Nanobody mutations against an acyl carrier protein

The serine of the Asp-Ser-Leu motif, where acyl carrier proteins typically carry their phosphopantetheine arm, is the landmark of this site. The target is an acyl carrier protein from Eubacteriales, and the binder is a nanobody. Every structure and outcome here is a model's prediction rather than a laboratory measurement.

Target sequence: MEVWNIITQKIEDIKDVTVPITRESHLYTDLGFDSLAFVSLLFRLEEDFQISFGITEIEQCLQAGRLSELMESKIRERERVRRRP

Starting nanobody: QVQLQESGGGLVQPGGSLRLSCAASGSPIILYFMGWYRQPPGKQREWVATIFPTGLLLYADSVKGRFAISRDNAKNTVYLQMNDLKPEDTAVYYCNAVRGRDVSWGQGTQVTVSS

A model of the two together, with the target as the first chain:
């Protein structure tokens, strides 16, 4: 249910991480991501949540906690659009 | 699709410097996550540095402060300036380009740091 738990599961599905994932964890330097893994993570999240990341927003996704916050914001924005014509 | 060719590798003494080049063709590199990776002898390939389409630079902790990634969009070329080289920097260095599902790798260039 919580966005944080979903993100940590997706990260573990993509990379064999050897340390606990924290909100401060940097995807590249702490969790062993490269750009292929990073782009794959973003595509999976966009598909699963029916959201879209902008190119400048991608830079906010380098730490797991920041990705979670961006995801929550995108989900709230999408729910507002769906409420009323 | 983008094609990549690395150059500039060689033999250098500890403390020395090298500049690697990655010439790209087929598409403008500004559209891609451009990166350098390396494979040390007998080890798995590891990430070294990335330049985002926006120009954001990221480095592995092991090279931060010693290596600098850059690009020249007019020449469609990415560079890796490597300073204060150490024996553990010995590896085949690969250039990589990622845009969505479009992924390209170069053939690699050997860097050997030895006394």
């Amino acid at each position: 249910m919580e966005v944080w738990n979903i993100i940590t599961q997706k990260i573990e599905d993509i990379k064999d991480v050897t340390v606990p994932i924290t909100r401060e964890s940097h995807l590249y330097t702490d969790l062993g991501f490269d750009s292929l893994a990073f782009v794959s993570l973003l595509f999976r999240l966009e598909e699963d949540f029916q959201i879209s990341f902008g190119i400048t927003e991608i830079e906010q996704c380098l730490q797991a906690g920041r990705l979670s916050e961006l995801m929550e914001s995108k989900i709230r924005e999408r729910e507002r659009v769906r409420r009323r014509p | 699709q983008v094609q990549l060719q690395e150059s500039g590798g060689g033999l250098v003494q500890p403390g020395g410097s090298l500049r690697l080049s990655c010439a790209a063709s087929g598409s403008p590199i500004i559209l891609y996550f451009m990166g350098w990776y390396r494979q040390p002898p007998g080890k798995q390939r590891e990430w070294v540095a990335t330049i985002f389409p926006t120009g954001l630079l990221l480095y592995a902790d092991s090279v931060k402060g010693r290596f600098a990634i850059s690009r020249d969009n007019a020449k469609n070329t990415v560079y890796l300036q490597m300073n204060d080289l150490k024996p553990e920097d010995t590896a085949v260095y690969y250039c990589n380009a990622v845009r969505g599902r479009d992924v390209s790798w170069g053939q690699g260039t050997q860097v050997t740091v030895s006394s």

Numbering runs sequentially along each chain, without an antibody scheme. All mutations are in the binder. Each mutant is built on and compared with the incumbent, the best design so far, which stays unless a replacement is named.

Could p.Phe52Leu weaken the interaction? Phe52, in CDR2, lies against target Phe38, Glu59 and Leu62.

Result: Unlikely; predicted binding stays similar. Leu52 only grazes target Ile58 and Glu59, but binder Val98 and Val103 gain contact with target Leu36, perhaps compensating.

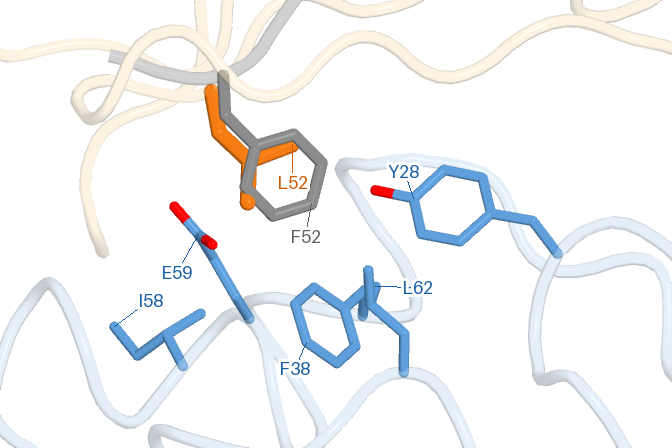
p.Phe52Leu near target Phe38, Glu59 and Leu62, with the old side chain gray, the new one orange and target residues blue. Each close-up shows one of several predicted models, with close polar atoms joined by dashes; only those that persist from model to model count as bonds in the text.

How does p.Thr54Asn change affinity? Thr54, in CDR2, touches target Ile55 and Glu59 and hydrogen-bonds to the latter.

Result: It lowers predicted affinity, and no reliable pose emerges. Asparagine can hydrogen-bond too, but may lack threonine's compact, branched fit.

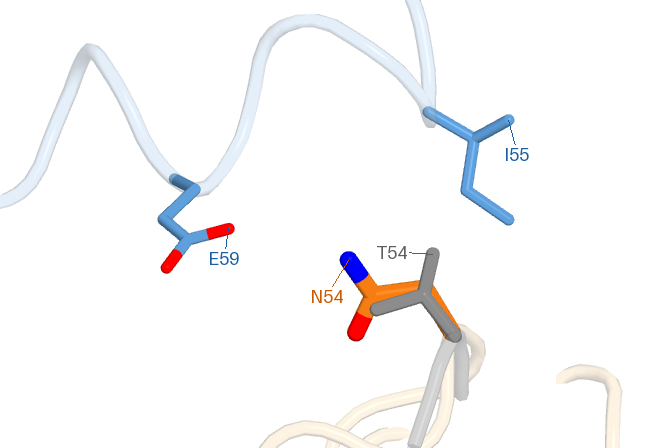
p.Thr54Asn beside target Ile55 and Glu59.

Does p.Pro53Tyr make a better or a worse binder? Pro53, in CDR2, rests on target Ile55.

Result: A worse one, by prediction, with an uncertain placement. Tyrosine may be too bulky, or the loop may need proline's rigidity.

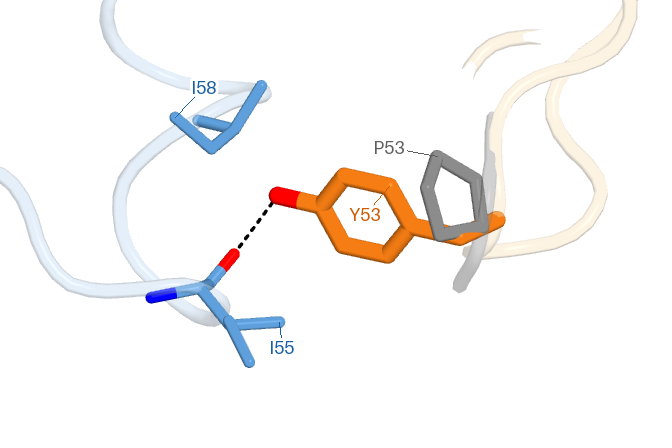
p.Pro53Tyr with target Ile55 and Ile58.

Does p.Leu58Thr help or hurt? Leu58, in CDR2, nestles against target Tyr28 and Leu62.

Result: It is predicted to hurt badly, leaving no dependable pose. Shorter, more polar threonine probably cannot cover this hydrophobic patch.

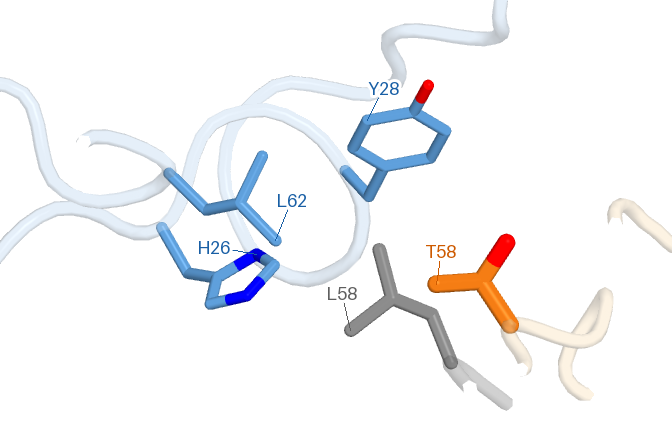
p.Leu58Thr near target His26, Tyr28 and Leu62.

Could p.Thr54Arg with p.Val98Tyr weaken the interaction? Thr54 meets target Ile55 and Glu59, while Val98, in CDR3, sits on target Ser35 and Val39.

Result: Yes, predicted binding is far weaker, and the pose is unresolved. Both replacements are much larger and could crowd the interface, but neither can be singled out.

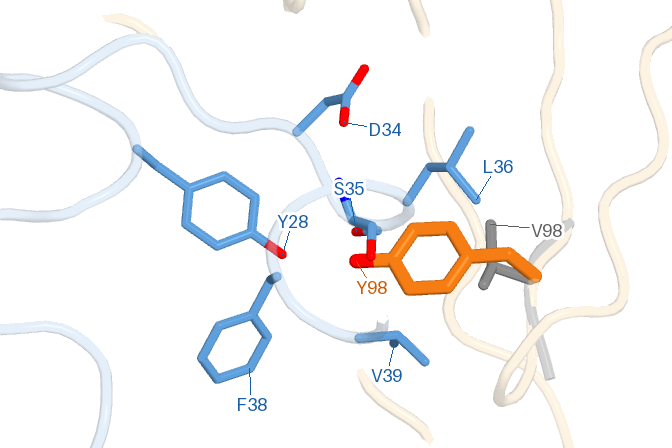
p.Val98Tyr, laid onto the earlier design's pose, near target Ser35, Leu36 and Val39.

How does p.Tyr59Ser change affinity? Tyr59, in CDR2, only brushes target Thr29.

Result: Predicted affinity is about unchanged. Ser59 brushes the same residue, and binder Val98 picks up target Leu36. The ring apparently adds little at this edge.

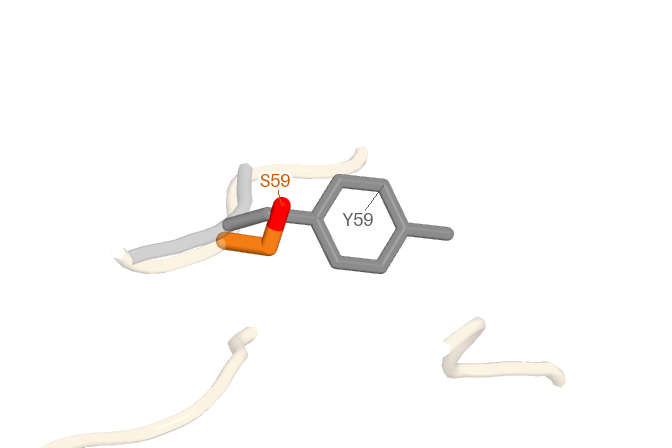
p.Tyr59Ser, with no target residue close enough to be drawn.

Is the binder better or worse with p.Leu58Pro? This removes the leucine lying on target Tyr28 and Leu62.

Result: Much worse in the prediction, with no trustworthy pose. Proline, like threonine, lacks leucine's reach, and it may also distort the strand.

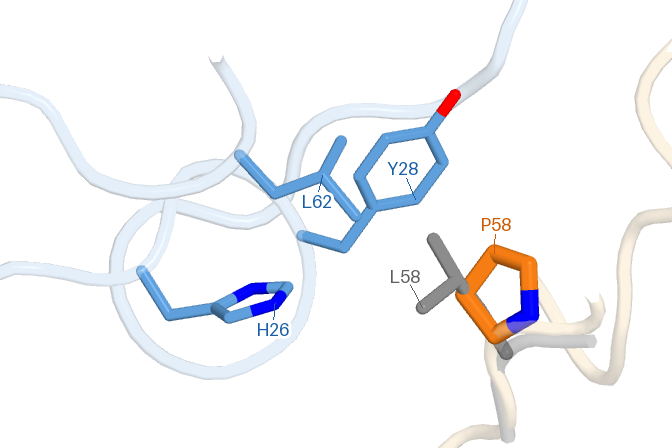
p.Leu58Pro near target His26, Tyr28 and Leu62.

Does p.Leu56Tyr help or hurt? Leu56, in CDR2, contacts target Glu59.

Result: It helps predicted binding, and this mutant becomes the incumbent. Tyr56 keeps target Glu59 and adds Leu62, while binder Val98 and Val103 gain target Leu36. The longer, flat side chain plausibly covers more of the helix surface.

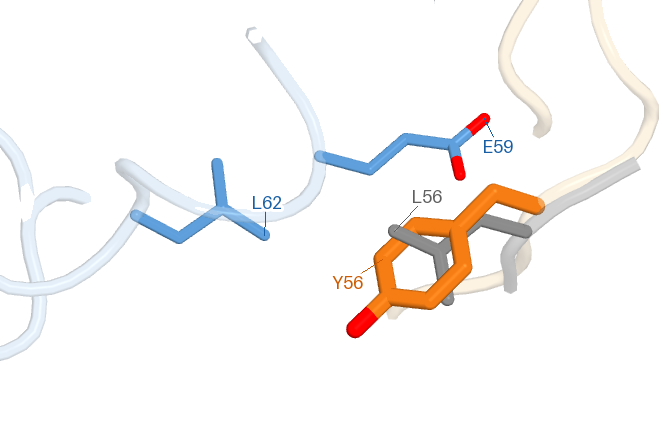
p.Leu56Tyr beside target Glu59 and Leu62.

Could p.Tyr56Trp with p.Tyr59Leu weaken the interaction? Tyr56 spans target Glu59 and Leu62, and Tyr59 skims target Thr29.

Result: Yes, it is expected to weaken greatly, and the pose becomes uncertain. Position 59 has already tolerated serine, so suspicion falls on tryptophan, though this pair cannot establish that.

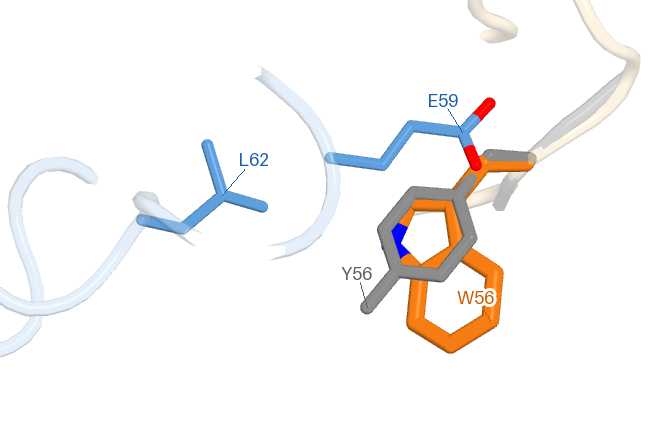
p.Tyr56Trp with target Glu59 and Leu62.

How do p.Phe52Arg and p.Leu58Ile together change affinity? In the incumbent, Phe52 touches target Phe38, Ile58, Glu59 and Leu62, and Leu58 touches target His26, Tyr28 and Leu62.

Result: Computed affinity falls sharply, and no convincing pose remains. A charge in largely hydrophobic surroundings could be responsible, as could isoleucine's different branching.

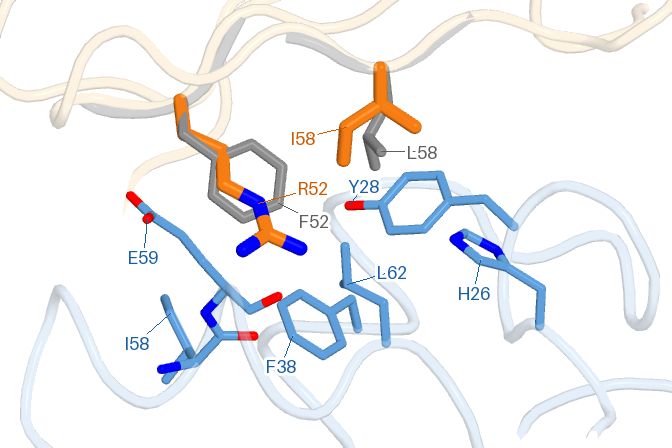
p.Phe52Arg and p.Leu58Ile, laid onto the earlier design's pose, near target Tyr28, Phe38 and Leu62.

Does p.Arg101His give a better or a worse binder? Arg101, in CDR3, leans on target Phe43.

Result: Neither; the two are predicted to be comparable. His101 keeps that contact, suggesting that either flat group can lie against the ring.

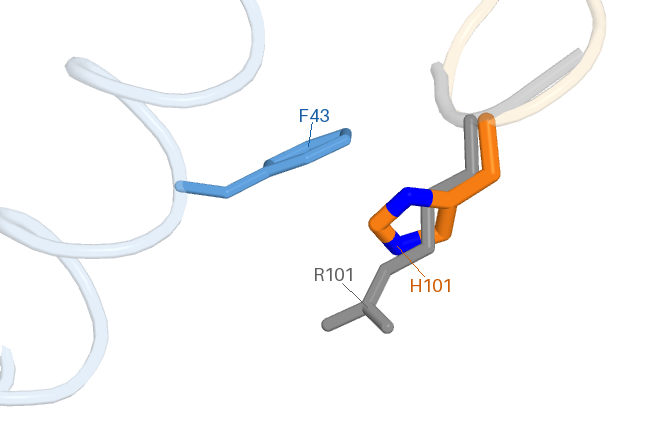
p.Arg101His beside target Phe43.

Does p.Tyr56Trp alone help or hurt? Tyr56 still rests on target Glu59 and Leu62.

Result: It hurts predicted binding severely, with no reliable placement. Tryptophan is therefore enough to account for the loss seen alongside p.Tyr59Leu. Its double ring may be too wide where leucine and tyrosine fit.

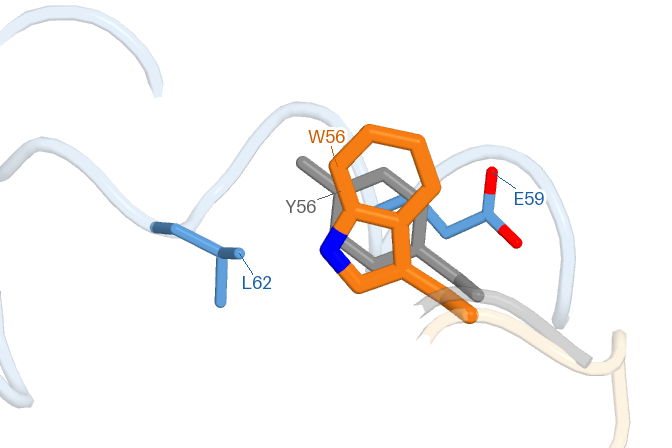
p.Tyr56Trp alone, near target Glu59 and Leu62.

Could p.Phe33Leu with p.Gly100Arg weaken the interaction? Phe33, in CDR1, contacts target Ser35, Phe38, Val39 and Ile58. Gly100, in CDR3, barely reaches target Leu36, Val39 and Phe43.

Result: Unlikely; the pair is predicted to strengthen it and becomes the incumbent. Leu33 keeps only target Ser35, while Arg100 forms a salt bridge with target Glu46. Binder Thr50 gains a hydrogen bond to target Ser35, binder Trp47 trades target Thr29 for Asp34, and binder Thr54 trades target Ile55 for Thr56. The charge pair and the resettled interface may both contribute; neither mutation is tested alone.

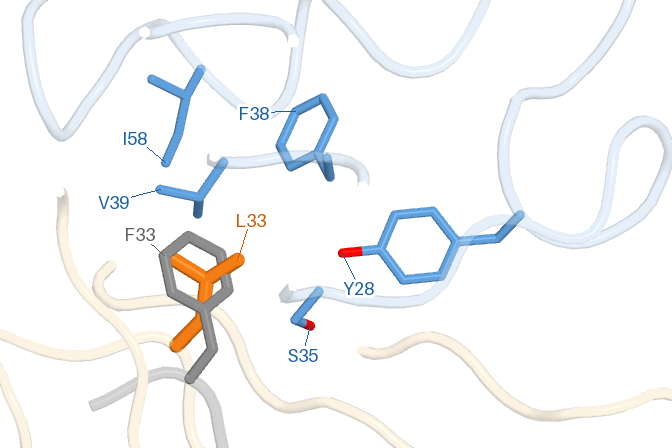
p.Phe33Leu near target Ser35, Phe38, Val39 and Ile58.

How do p.Leu33Trp and p.Arg99Lys change affinity? Leu33 sits on target Ser35, and Arg99, in CDR3, grazes target Val39.

Result: They lower predicted affinity. Trp33 reaches target Ser35, Val39, Ile55 and Ile58, but binder Phe52 loses target Ile58, and Lys99 makes no lasting contact. Tryptophan may displace its neighbor, although the lysine could also be responsible.

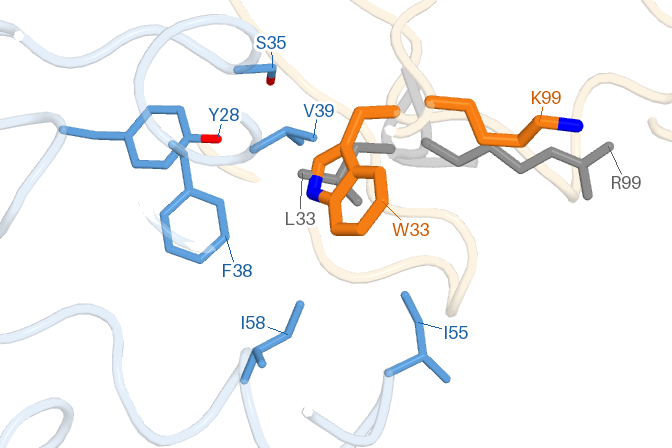
p.Leu33Trp and p.Arg99Lys, with target Ser35, Val39, Ile55 and Ile58.

On this incumbent, does p.Arg101His make a better or a worse binder? Arg101 now touches target Phe43 and forms a salt bridge with target Glu47.

Result: A better one, as modelled, and it becomes the incumbent. His101 keeps Phe43 but gives up the salt bridge, so the contacts do not explain the gain. Since the same mutation was neutral earlier, context seems to matter, possibly the new Arg100 next door.

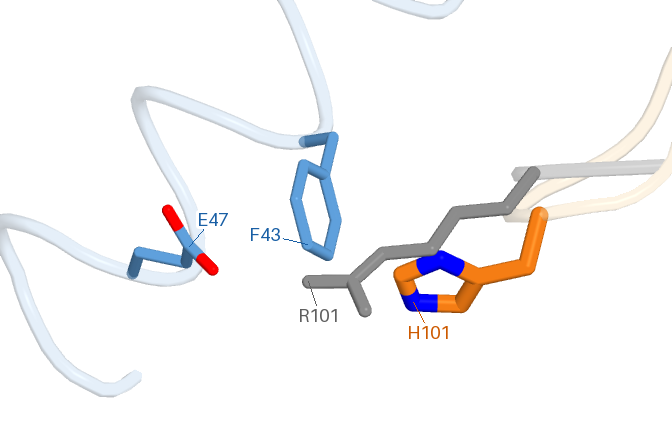
p.Arg101His with target Phe43 and Glu47.

Does p.Leu33Gly help or hurt? Leu33 now lies against target Ser35 and Phe38.

Result: It is predicted to hurt greatly, and the pose is no longer clear. Removing the side chain probably leaves a gap and may loosen CDR1.

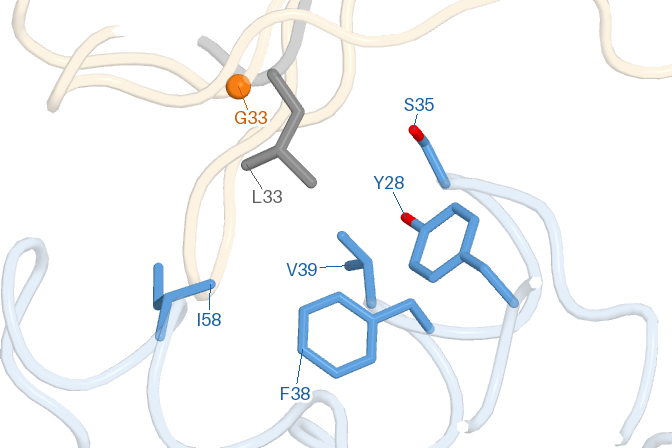
p.Leu33Gly near target Ser35 and Phe38.

The best design overall carries p.Phe33Leu, p.Leu56Tyr, p.Gly100Arg and p.Arg101His. It is predicted to bind far better than the start, with moderate confidence in the modelled interface.

Final nanobody: QVQLQESGGGLVQPGGSLRLSCAASGSPIILYLMGWYRQPPGKQREWVATIFPTGYLLYADSVKGRFAISRDNAKNTVYLQMNDLKPEDTAVYYCNAVRRHDVSWGQGTQVTVSS

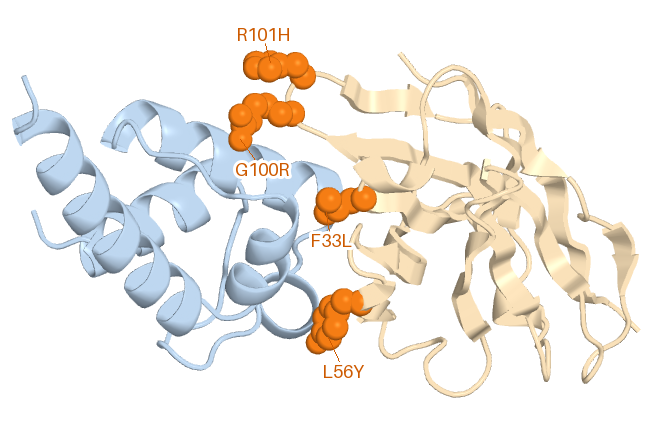
The final complex, with the target pale blue, the binder pale orange and side chains that differ from the start as orange spheres.

Against this target, the predictions favor a closely fitted CDR2 over target Tyr28, Phe38 and the helix from Ile55 to Leu62. That means binder Pro53, the hydrogen-bonding Thr54, Tyr56 and Leu58, with phenylalanine or leucine at 52; binder position 59 tolerates serine. Around target Ser35, they favor a medium hydrophobic side chain at binder position 33, supported by hydrogen bonds from binder Tyr37 and Thr50 and packing by Trp47 and Val98. In CDR3, they favor Arg100 facing target Glu46, a gain seen only together with Leu33, and in that setting His101 on target Phe43.

The predictions disfavor glycine at binder position 33, tyrosine at 53, asparagine at 54, tryptophan at 56, and threonine or proline at 58. Tryptophan at 33, arginine at 52 or 54, isoleucine at 58 and tyrosine at 98 are suspect, but appear only in pairs. Matching each side chain's size and shape to its place seems to matter more than adding bulk.